Biochemist: The target is a RelE/ParE family toxin from Cyclobacterium, a family best known for bacterial toxins held in check by partner antitoxins. The sequence shown may be one domain of it.
Target sequence: MNVLVTEPANESLKEICKHYRSLAFEAYALKVRKKILEKAKSLSDNPERGQKEEMLKSLNQGHRYLLVESHFKIVYLIDEKQVIVTDIFDTHQHPKNMLKGNQ
The binder is a minibinder of 86 residues.
Starting design: MDEEYIRRLKSLVKKAAKAVEETVAGSKKGMRDLRRYLRELDELLKEFKRYIDSIKDPKRKRRLRNWYLHFVYRYMMAKYIYEELQ

Predicted complex (target, then binder):
Amino acid sequence: MNVLVTEPANESLKEICKHYRSLAFEAYALKVRKKILEKAKSLSDNPERGQKEEMLKSLNQGHRYLLVESHFKIVYLIDEKQVIVTDIFDTHQHPKNMLKGNQ
Amino acid sequence: MDEEYIRRLKSLVKKAAKAVEETVAGSKKGMRDLRRYLRELDELLKEFKRYIDSIKDPKRKRRLRNWYLHFVYRYMMAKYIYEELQ
């Protein structure tokens, strides 16, 4: 099955990598980019392996997600015979983690 | 027109994300800004959806639908956080 990483998903991945490079974590940014793209491509073999995305349930499109490094979400849907990746989201760029960083 | 919608939505999503950070940090102004940006996002996403629905060219329509789904996801993430913090 073909896996399409959409324009907005690619831009989101670039922003994630830019964020970690700006913190001087260039090696990590490269590693994460590779892991995310490899994980997305692996959906070609088993497109239904991802969990259902409850936040998009109201759109009735059947969105699913995969996690990379426990906190990067690859958000996708299956459209006919194609996997469409619509977003790549870093759940750890939430400020709540920074507020708790003294523990 | 396509790119103008994308530009406007990108701008609002960035503002909402920044307001989320400020709200989590305890800013009352951040919370008021986030509420306002969420209302603006809701309105613009409805307008964008109607614009997409009117498009005849299937390639343009599919491209913009991919952007729409992306922005809806970001909107719902910010809205979820706002609702948890109020």
């Amino acid at each position: 099955m073909n896996v399409l990483v959409t324009e907005p998903a690619n831009e989101s991945l670039k922003e994630i990598c830019k964020h970690y490079r700006s913190l001087a974590f260039e090696a990590y940014a490269l590693k994460v980019r590779k892991k995310i793209l490899e994980k997305a491509k692996s959906l070609s073999d088993n497109p239904e392996r991802g969990q259902k995305e409850e936040m998009l349930k109201s759109l009735n499109q059947g969105h699913r997600y995969l996690l990379v490094e426990s906190h990067f979400k690859i958000v996708y849907l299956i459209d006919e015979k194609q996997v469409i990746v619509t977003d790549i989201f870093d759940t750890h760029q939430h400020p709540k983690n920074m507020l708790k960083g003294n523990q | 027109m396509d790119e103008e919608y994308i530009r406007r939505l990108k701008s609002l999503v960035k503002k909402a994300a920044k307001a989320v950070e400020e709200t989590v940090a305890g800013s009352k102004k951040g919370m008021r800004d986030l509420r306002r940006y969420l209302r603006e996002l809701d309105e613009l996403l409805k307008e964008f959806k109607r614009y997409i629905d009117s498009i005849k060219d299937p390639k343009r329509k599919r491209r913009l639908r991919n952007w729409y789904l992306h922005f809806v996801y970001r909107y719902m993430m910010a809205k979820y956080i706002y609702e948890e913090l109020q």
How does it sit?

Structural biologist: Mostly through its third helix. Binder Trp67 lies against the target's Glu7, Pro8 and Glu11, and Tyr73 lies against Glu53, Met55, Leu56, Val75, Asp87 and Phe89. Between them, Arg74 forms a salt bridge with Asp87. The first helix adds a Lys10 salt bridge to Glu11 and a Val24 contact with Pro95. Everything said here about structure or binding comes from computer prediction, not from measurement, so whether any of these designs really binds is unknown.

Biochemist: The first round pairs Arg63→Gln + Arg74→Ile on the third helix. What do the arginines do beforehand?

Structural biologist: Arg63 has a salt bridge with the target's Glu7. Arg74 pairs with Asp87, hydrogen-bonds to Ser12 and to the backbone of Ile88, and rests on Phe89. The double variant scores below the starting design, which stays the best design so far. Gln63 finds no lasting partner, and Ile74 only grazes Leu23 and Phe25 in a different pose. Neither new side chain carries a charge, which probably matters next to acidic residues, but the two effects can't be separated.

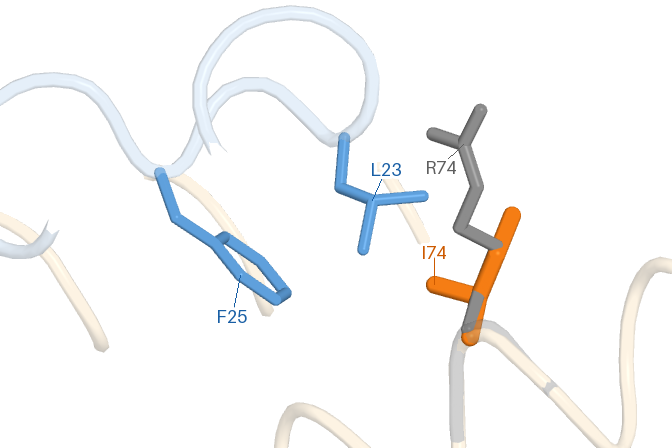
Close-up of Arg74→Ile, with the old binder laid onto the new pose: old side chain gray, new one orange, and the target's Leu23 and Phe25 blue. Throughout, dashed lines are the polar contacts of just the one model drawn; the text follows the consensus of the predictions, so the two can differ.

Biochemist: Next come Val24→Ala + Tyr73→Trp, one on each contacting helix. Val24 touches Pro95, and Tyr73 adds hydrogen bonds to Glu53 and Lys73 to its broad contact. Does a larger aromatic help?

Structural biologist: Not in this pairing: the modelled interaction gets weaker, and the starting design is kept. Trp73 covers the same target residues but hydrogen-bonds to Asp87 instead of Glu53 and Lys73. Ala24 has only a light touch on Pro95, as expected of a smaller side chain. Arg74 also loses its bond to the Ile88 backbone. Which substitution costs more is unclear.

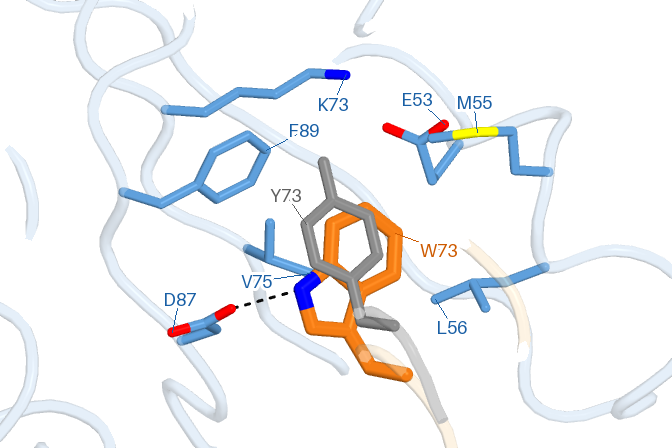
Close-up of Tyr73→Trp with the target's Glu53, Met55, Leu56, Lys73, Val75, Asp87 and Phe89.

Biochemist: Arg74→Met stands alone in the third round. It swaps a charged side chain for a long, nonpolar one, at the spot that reaches Ser12, Asp87, Ile88 and Phe89.

Structural biologist: It scores far below the best design so far, so Arg74 stays. Met74 keeps the contact with Phe89 and loses every polar one. The pose shifts as well, and Val24 leaves Pro95 while Val72 leaves Leu59. The likeliest reason is that methionine can't offer a positive charge to Asp87.

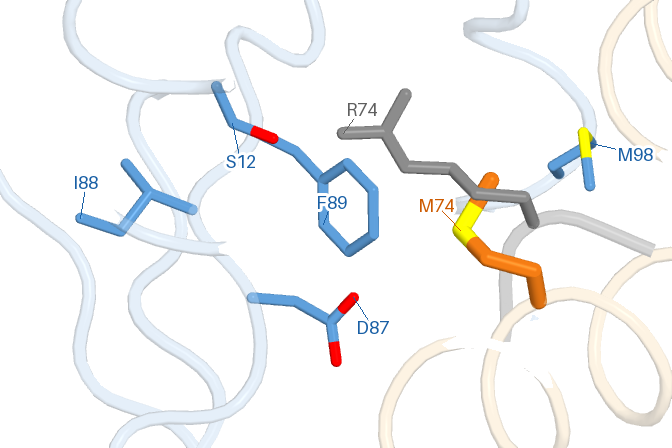
Close-up of Arg74→Met with the target's Ser12, Asp87, Ile88, Phe89 and Met98.

Biochemist: Round four is Lys10→Arg + Arg65→Ala. Lys10 holds Glu11 through a salt bridge, and Arg65 hydrogen-bonds to Gln61. One substitution keeps the charge and the other removes it.

Structural biologist: The pair scores level with the best design so far, and isn't carried forward. Arg10 keeps the salt bridge with Glu11, as its matching charge would suggest. Ala65 touches nothing steadily, and Arg74 loses its bond to the Ile88 backbone, while Leu85 gains contact with Leu99.

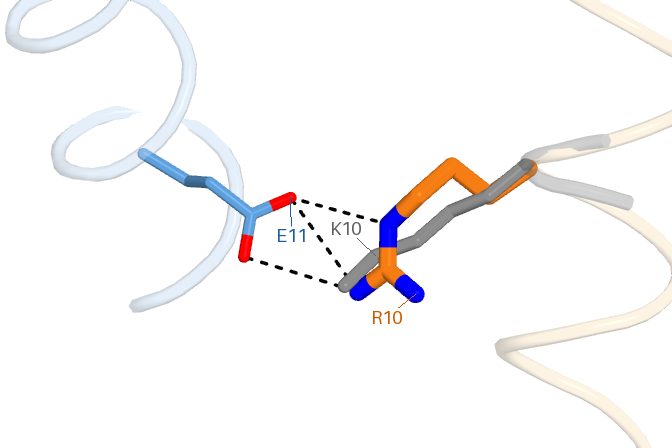
Close-up of Lys10→Arg with the target's Glu11.

Biochemist: Then Glu21→Tyr + Arg74→Phe. Glu21, on the first helix, has no steady contact, whereas Arg74 has all those described before. Could two aromatics find new surface?

Structural biologist: The predictions say no; this variant scores below the best design so far, which is unchanged. Tyr21 just brushes Pro95, and Phe74 has no lasting contact, not even with Phe89. Phenylalanine is uncharged and can't replace the salt bridge to Asp87, a plausible cause, though Tyr21 may contribute.

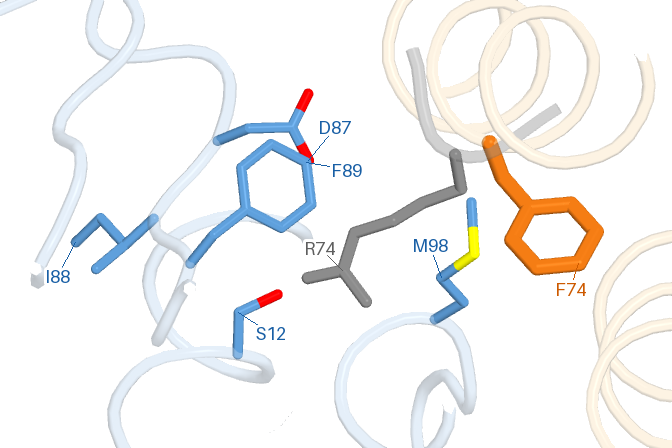
Close-up of Arg74→Phe with the target's Ser12, Asp87, Ile88, Phe89 and Met98.

Biochemist: Met77→Val is a single substitution, one helical turn beyond Tyr73. Met77 sits against Met55 and Phe89. What does the shorter side chain do?

Structural biologist: The modelled interaction gets stronger, and Val77 is carried forward. Its own contacts with Met55, Phe89 and Leu99 are light. Elsewhere, His70 gains a hydrogen bond to the backbone of Thr86, and Glu84 comes to rest on Met98. The contacts at position 77 itself don't explain the gain.

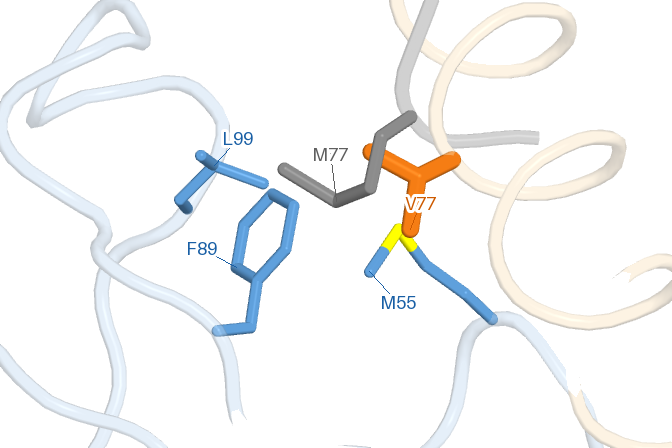
Close-up of Met77→Val with the target's Met55, Phe89 and Leu99.

Biochemist: His70→Ser follows, in the middle of the third helix. With Val77 in place, His70 lies against Pro8 and Asp87 and hydrogen-bonds to Asp87 and the Thr86 backbone. Serine is polar too, but smaller.

Structural biologist: The variant scores far below the best design so far, and His70 is kept. The prediction doesn't settle on a dependable binding pose, so there are no new contacts to read. Serine is probably too small to cover what histidine covers.

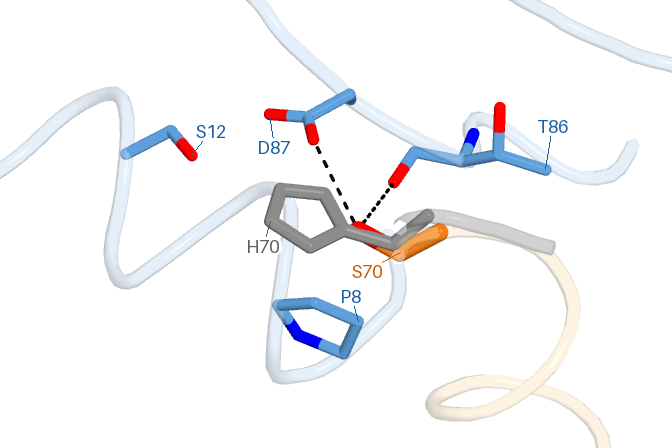
Close-up of His70→Ser with the target's Pro8, Ser12, Thr86 and Asp87.

Biochemist: Round eight joins Arg74→Asn + Val77→Ala. Arg74 still binds Ser12 and Asp87 and touches Phe89; Val77 has its light contacts with Met55, Phe89 and Leu99.

Structural biologist: The result is a large drop below the best design so far, and neither substitution is kept. Asn74 retains a hydrogen bond to Asp87 but no salt bridge, and Ala77 only grazes Leu99. Glu84 also leaves Met98. Both side chains are shorter than the ones they replace, which may explain the thinner contact, but the blame can't be divided.

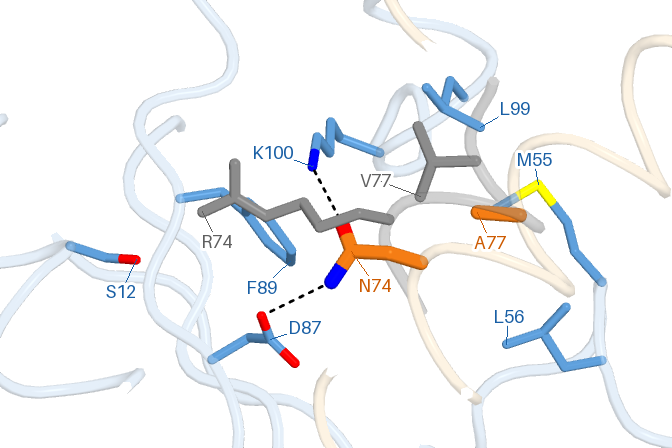
Close-up of Arg74→Asn + Val77→Ala with the target's Ser12, Met55, Leu56, Asp87, Phe89, Leu99 and Lys100.

Biochemist: Arg74→Phe now comes by itself, in the design with Val77. The arginine's contacts are Ser12, Asp87 and Phe89. Does phenylalanine fare differently alone?

Structural biologist: It scores far below the best design so far, so arginine remains. Phe74 has no steady contact and the pose shifts: Leu69 reaches Leu77 and Tyr73 reaches His63, but His70 loses its hydrogen bond to Asp87 and Val72 loses Leu59. With no second substitution to share the blame, the loss of arginine's charge beside Asp87 is the likely cause.

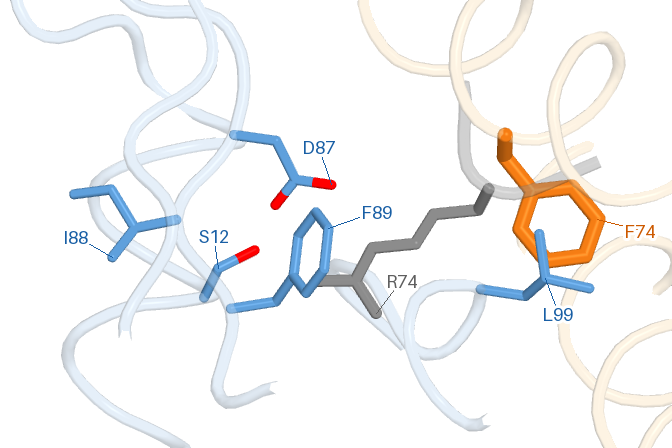
Close-up of Arg74→Phe with the target's Ser12, Asp87, Ile88, Phe89 and Leu99.

Biochemist: Val72→Thr is next. Val72 rests on Leu59, and threonine has a similar size but is more polar.

Structural biologist: There is no real change in score, and valine stays. Thr72 still rests on Leu59, Leu69 gains Leu77, and Glu84 loses Met98. The similar size probably lets threonine fill the same place.

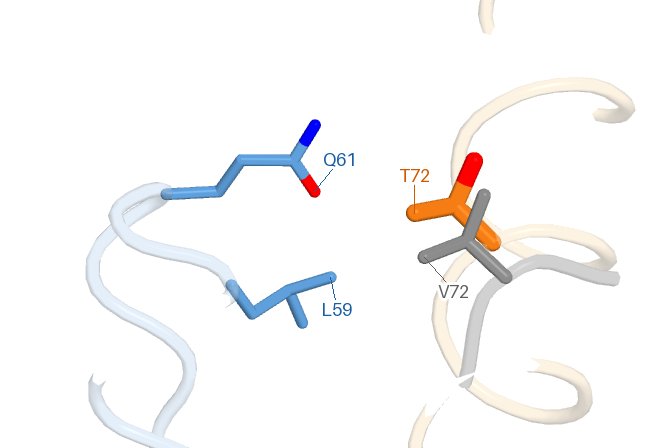
Close-up of Val72→Thr with the target's Leu59 and Gln61.

Biochemist: Round eleven is Leu69→Glu + Arg74→Gln. Leu69 has loose contact with Gln61, Leu77 and Thr86, and Arg74 has its usual partners, Ser12, Asp87 and Phe89.

Structural biologist: This pair falls far below the best design so far and is dropped. No trustworthy pose emerges, so the new contacts can't be judged. Glutamate brings a negative charge near nonpolar Leu77, and glutamine gives up the positive charge facing Asp87; either could hurt.

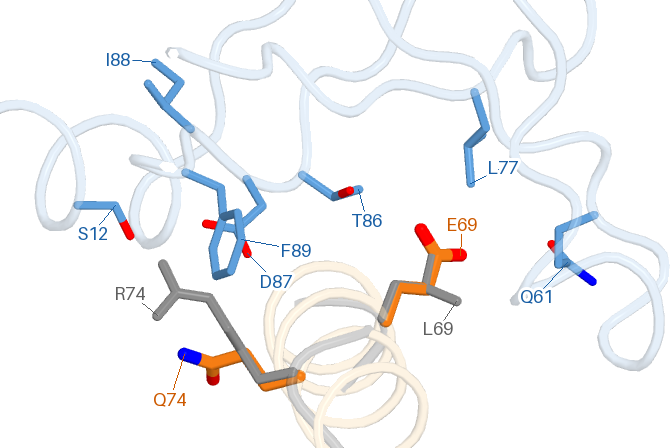
Close-up of Leu69→Glu + Arg74→Gln, with the variant laid onto the earlier design's pose, and the target's Ser12, Gln61, Leu77, Thr86, Asp87, Ile88 and Phe89.

Biochemist: Val24→Trp + Leu69→Tyr puts larger aromatics at both places. Val24 touches Pro95, and Leu69 has the same loose contacts as before.

Structural biologist: The score is about even with the best design so far, which stands. Trp24 moves to Asn97, and Tyr69 lies against Leu77 and Thr86. Tyr73 gains His63 but leaves Leu56, Val72 leaves Leu59, and His70 loses its hydrogen bond to Asp87. The added aromatic surface may be offset by those losses.

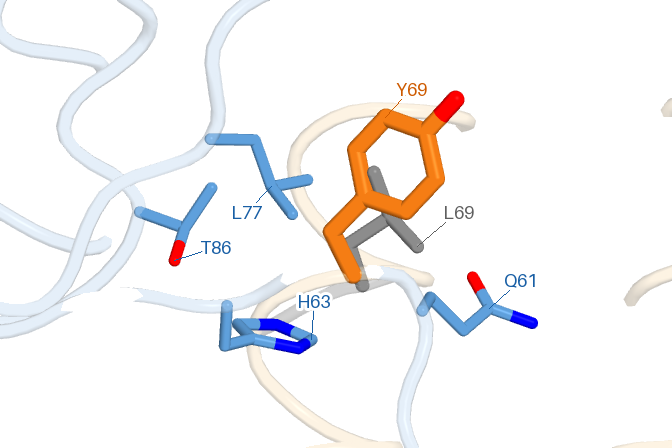
Close-up of Leu69→Tyr with the target's Gln61, His63, Leu77 and Thr86.

Biochemist: Asn66→Lys is a single substitution beside Trp67. Asn66 sits against Thr6. Is there a use for a positive charge here?

Structural biologist: None that the predictions show: the variant scores far below the best design so far, and Asn66 is retained. The model finds no reliable pose, so its contacts can't explain the fall. A charged side chain may simply suit this spot poorly, with nonpolar Leu4 and Ile84 close by.

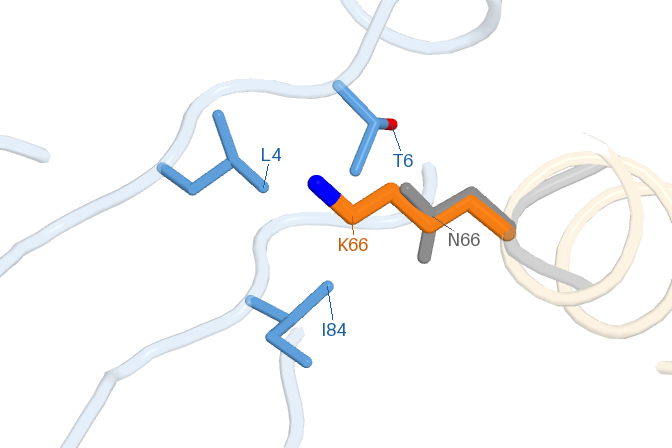
Close-up of Asn66→Lys, with the variant laid onto the earlier design's pose, and the target's Leu4, Thr6 and Ile84.

Biochemist: Round fourteen is Glu21→Arg + Ile81→Thr. Glu21 grazes Gln93 from the first helix, and Ile81 rests on His94 from near the end of the third.

Structural biologist: The pair scores above the best design so far, and both substitutions are carried forward. Arg21 still only grazes Gln93, while Thr81 now touches Met98 instead of His94. These modest changes don't explain the improvement, nor show which substitution brings it.

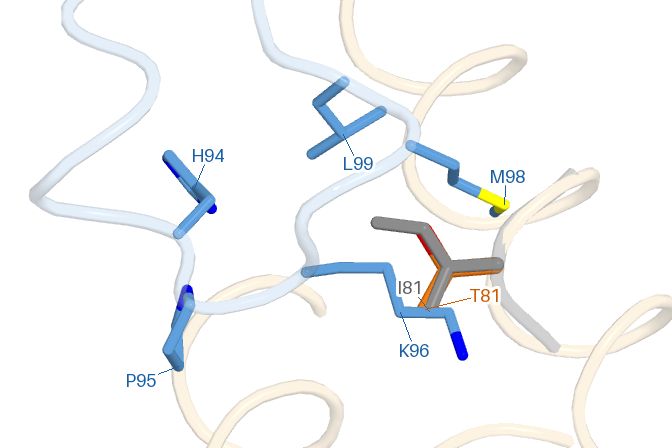
Close-up of Ile81→Thr with the target's His94, Pro95, Lys96, Met98 and Leu99.

Biochemist: Then Asn66→Tyr + Tyr73→Phe. Asn66 touches Thr6. Tyr73 has its hydrogen bonds to Glu53 and Lys73 and lies against Glu53, Leu56, Val75, Asp87 and Phe89.

Structural biologist: The modelled interaction gets stronger, and both substitutions are kept. Tyr66 spreads over Leu4, Thr6 and Ile84. Phe73 gives up the hydrogen bonds but keeps all the other contacts and adds Met55. The larger aromatic surface at 66 is a likely contributor, though the pair leaves the credit undivided.

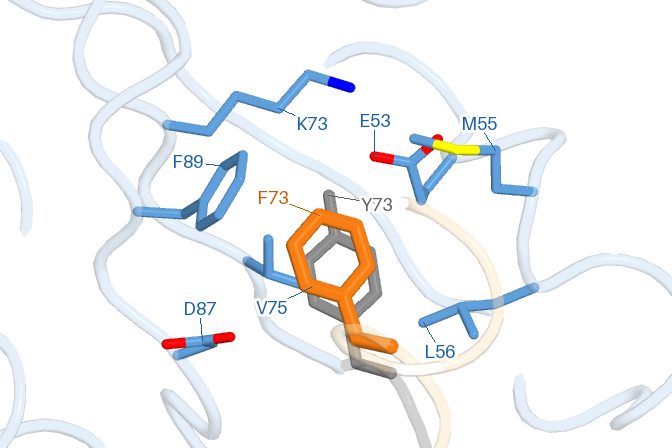
Close-up of Tyr73→Phe with the target's Glu53, Met55, Leu56, Lys73, Val75, Asp87 and Phe89.

Biochemist: Tyr66→Ile + Trp67→Arg replaces two neighbouring aromatics. Tyr66 has the contacts just named; Trp67 lies against Glu7, Pro8 and Glu11 and hydrogen-bonds to Glu7. Arginine could pair with those acids.

Structural biologist: It does, yet the variant scores far below the best design so far, and both aromatics stay. Arg67 forms salt bridges with Glu7 and Glu11, and Ile66 touches Thr6, Pro8 and Ile84. However, Arg65 loses a salt bridge with Asp79, and Leu69 loses Thr86. The new charge pairs probably don't make up for the lost aromatic surface.

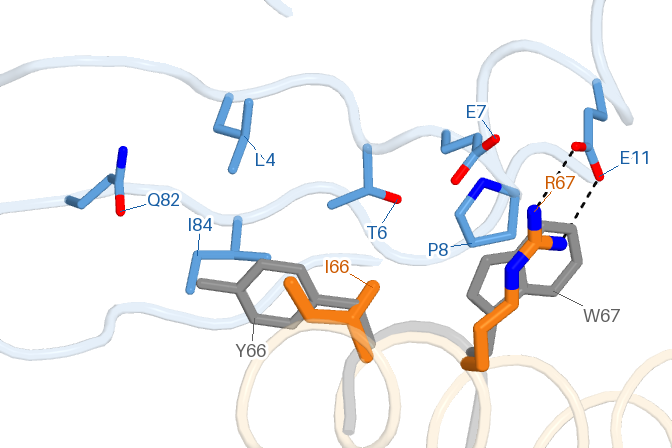
Close-up of Tyr66→Ile + Trp67→Arg with the target's Leu4, Thr6, Glu7, Pro8, Glu11, Gln82 and Ile84.

Biochemist: Val20→Ala + Glu84→His works at the margins. Val20 brushes His94, and Glu84 brushes Asn97 and Met98.

Structural biologist: The score hardly moves, and the best design so far is unchanged. Ala20 settles against Pro95, His84 touches nothing steadily, and Phe73 and Val77 both lose Met55. Since the original contacts are so light, these two positions probably contribute little.

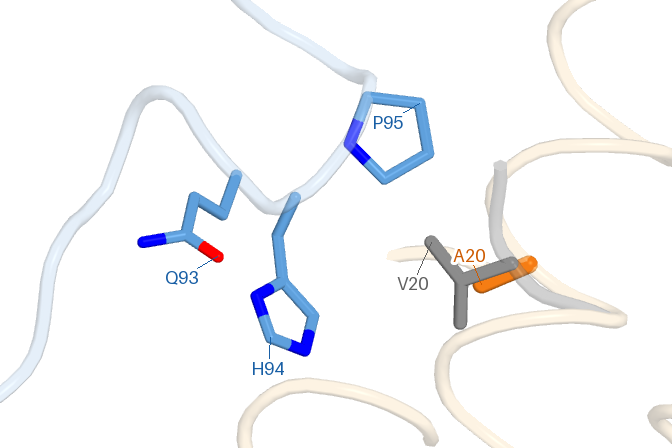
Close-up of Val20→Ala with the target's Gln93, His94 and Pro95.

Biochemist: Tyr66→Glu + Arg74→Asn changes the charge at two contact positions. Tyr66 covers Leu4, Thr6 and Ile84, and Arg74 holds Ser12, Asp87 and Phe89.

Structural biologist: The modelled interaction becomes much weaker, and neither substitution is adopted. Glu66 keeps only Thr6, and Asn74 only a hydrogen bond to Asp87. Arg65 loses both Gln61 and Asp79. Glutamate lacks tyrosine's aromatic surface and asparagine lacks arginine's charge, so both may be at fault.

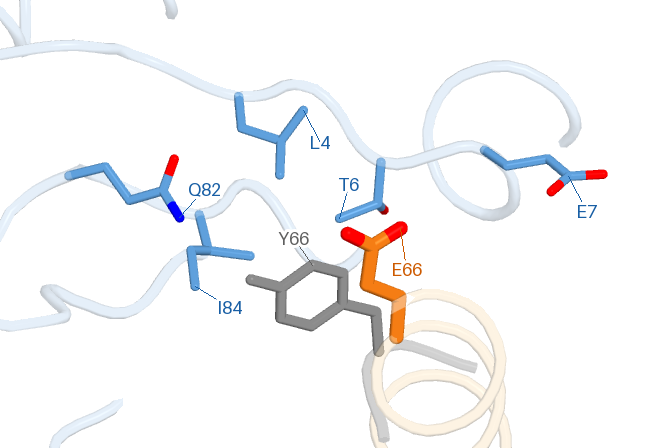
Close-up of Tyr66→Glu with the target's Leu4, Thr6, Glu7, Gln82 and Ile84.

Biochemist: Round nineteen is Arg62→Trp + Arg63→Gln. Arg62 has no steady contact, while Arg63 has its salt bridge with Glu7.

Structural biologist: The variant scores below the best design so far, and both arginines stay. Neither Trp62 nor Gln63 makes a lasting contact. Tyr66 gains Pro8, but Trp67 loses its hydrogen bond to Glu7, and Arg65 loses both partners. Neutral glutamine can't replace the salt bridge, a likely part of the cost.

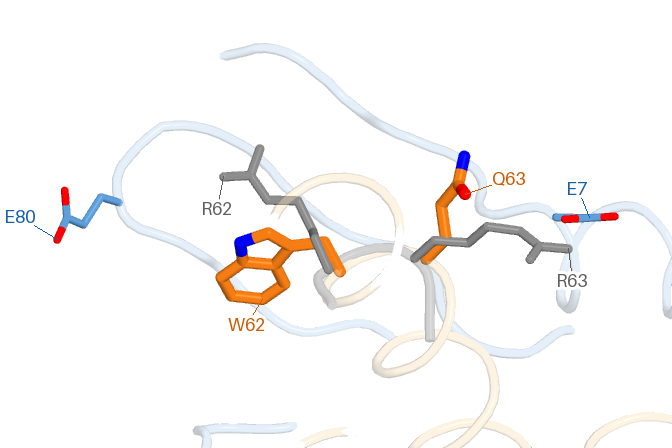
Close-up of Arg62→Trp + Arg63→Gln with the target's Glu7 and Glu80.

Biochemist: Where does that leave the design?

Structural biologist: The overall best is the design from round fifteen. It carries Glu21→Arg, Asn66→Tyr, Tyr73→Phe, Met77→Val and Ile81→Thr, and it scores far above the starting design, with a confidently predicted interface.
Final design: MDEEYIRRLKSLVKKAAKAVRETVAGSKKGMRDLRRYLRELDELLKEFKRYIDSIKDPKRKRRLRYWYLHFVFRYMVAKYTYEELQ

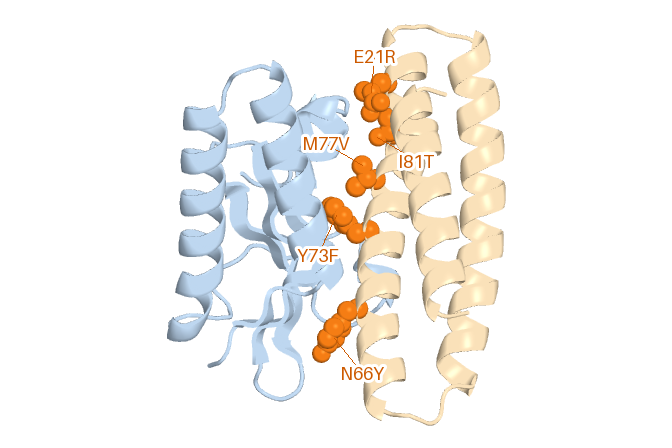
The whole final complex, with the target pale blue, the binder pale orange, and the side chains that differ from the start shown as orange spheres.

Biochemist: So what does this target want from a binder?

Structural biologist: The predictions favor a third helix that combines aromatic surface with a few well-placed charges. Position 74 is the clearest case: it wants arginine, facing Asp87 and Ser12. Methionine and phenylalanine each cost a great deal alone, and isoleucine, asparagine and glutamine appear only in pairs that lose. Position 70 favors histidine over serine, against Pro8, Thr86 and Asp87.

Position 66 favors a broad aromatic over Leu4, Thr6 and Ile84. Lysine does badly there alone, and glutamate and isoleucine do badly in pairs. Trp67 looks worth keeping beside Glu7 and Pro8, though its only replacement was tested along with another. At 73, a large aromatic suits the patch around Met55, Val75 and Phe89; phenylalanine belongs to a winning pair and tryptophan to a losing one, so the preference between them is tentative.

Valine at 77 beats methionine on its own, while alanine there is tested only in a losing pair. A positive charge at 63, facing Glu7, seems useful, and either lysine or arginine can serve at 10, facing Glu11. Position 72 tolerates valine or threonine. What to avoid, above all, is giving up the positive charge opposite Asp87, or putting a charge at 66, where the target offers mostly nonpolar surface.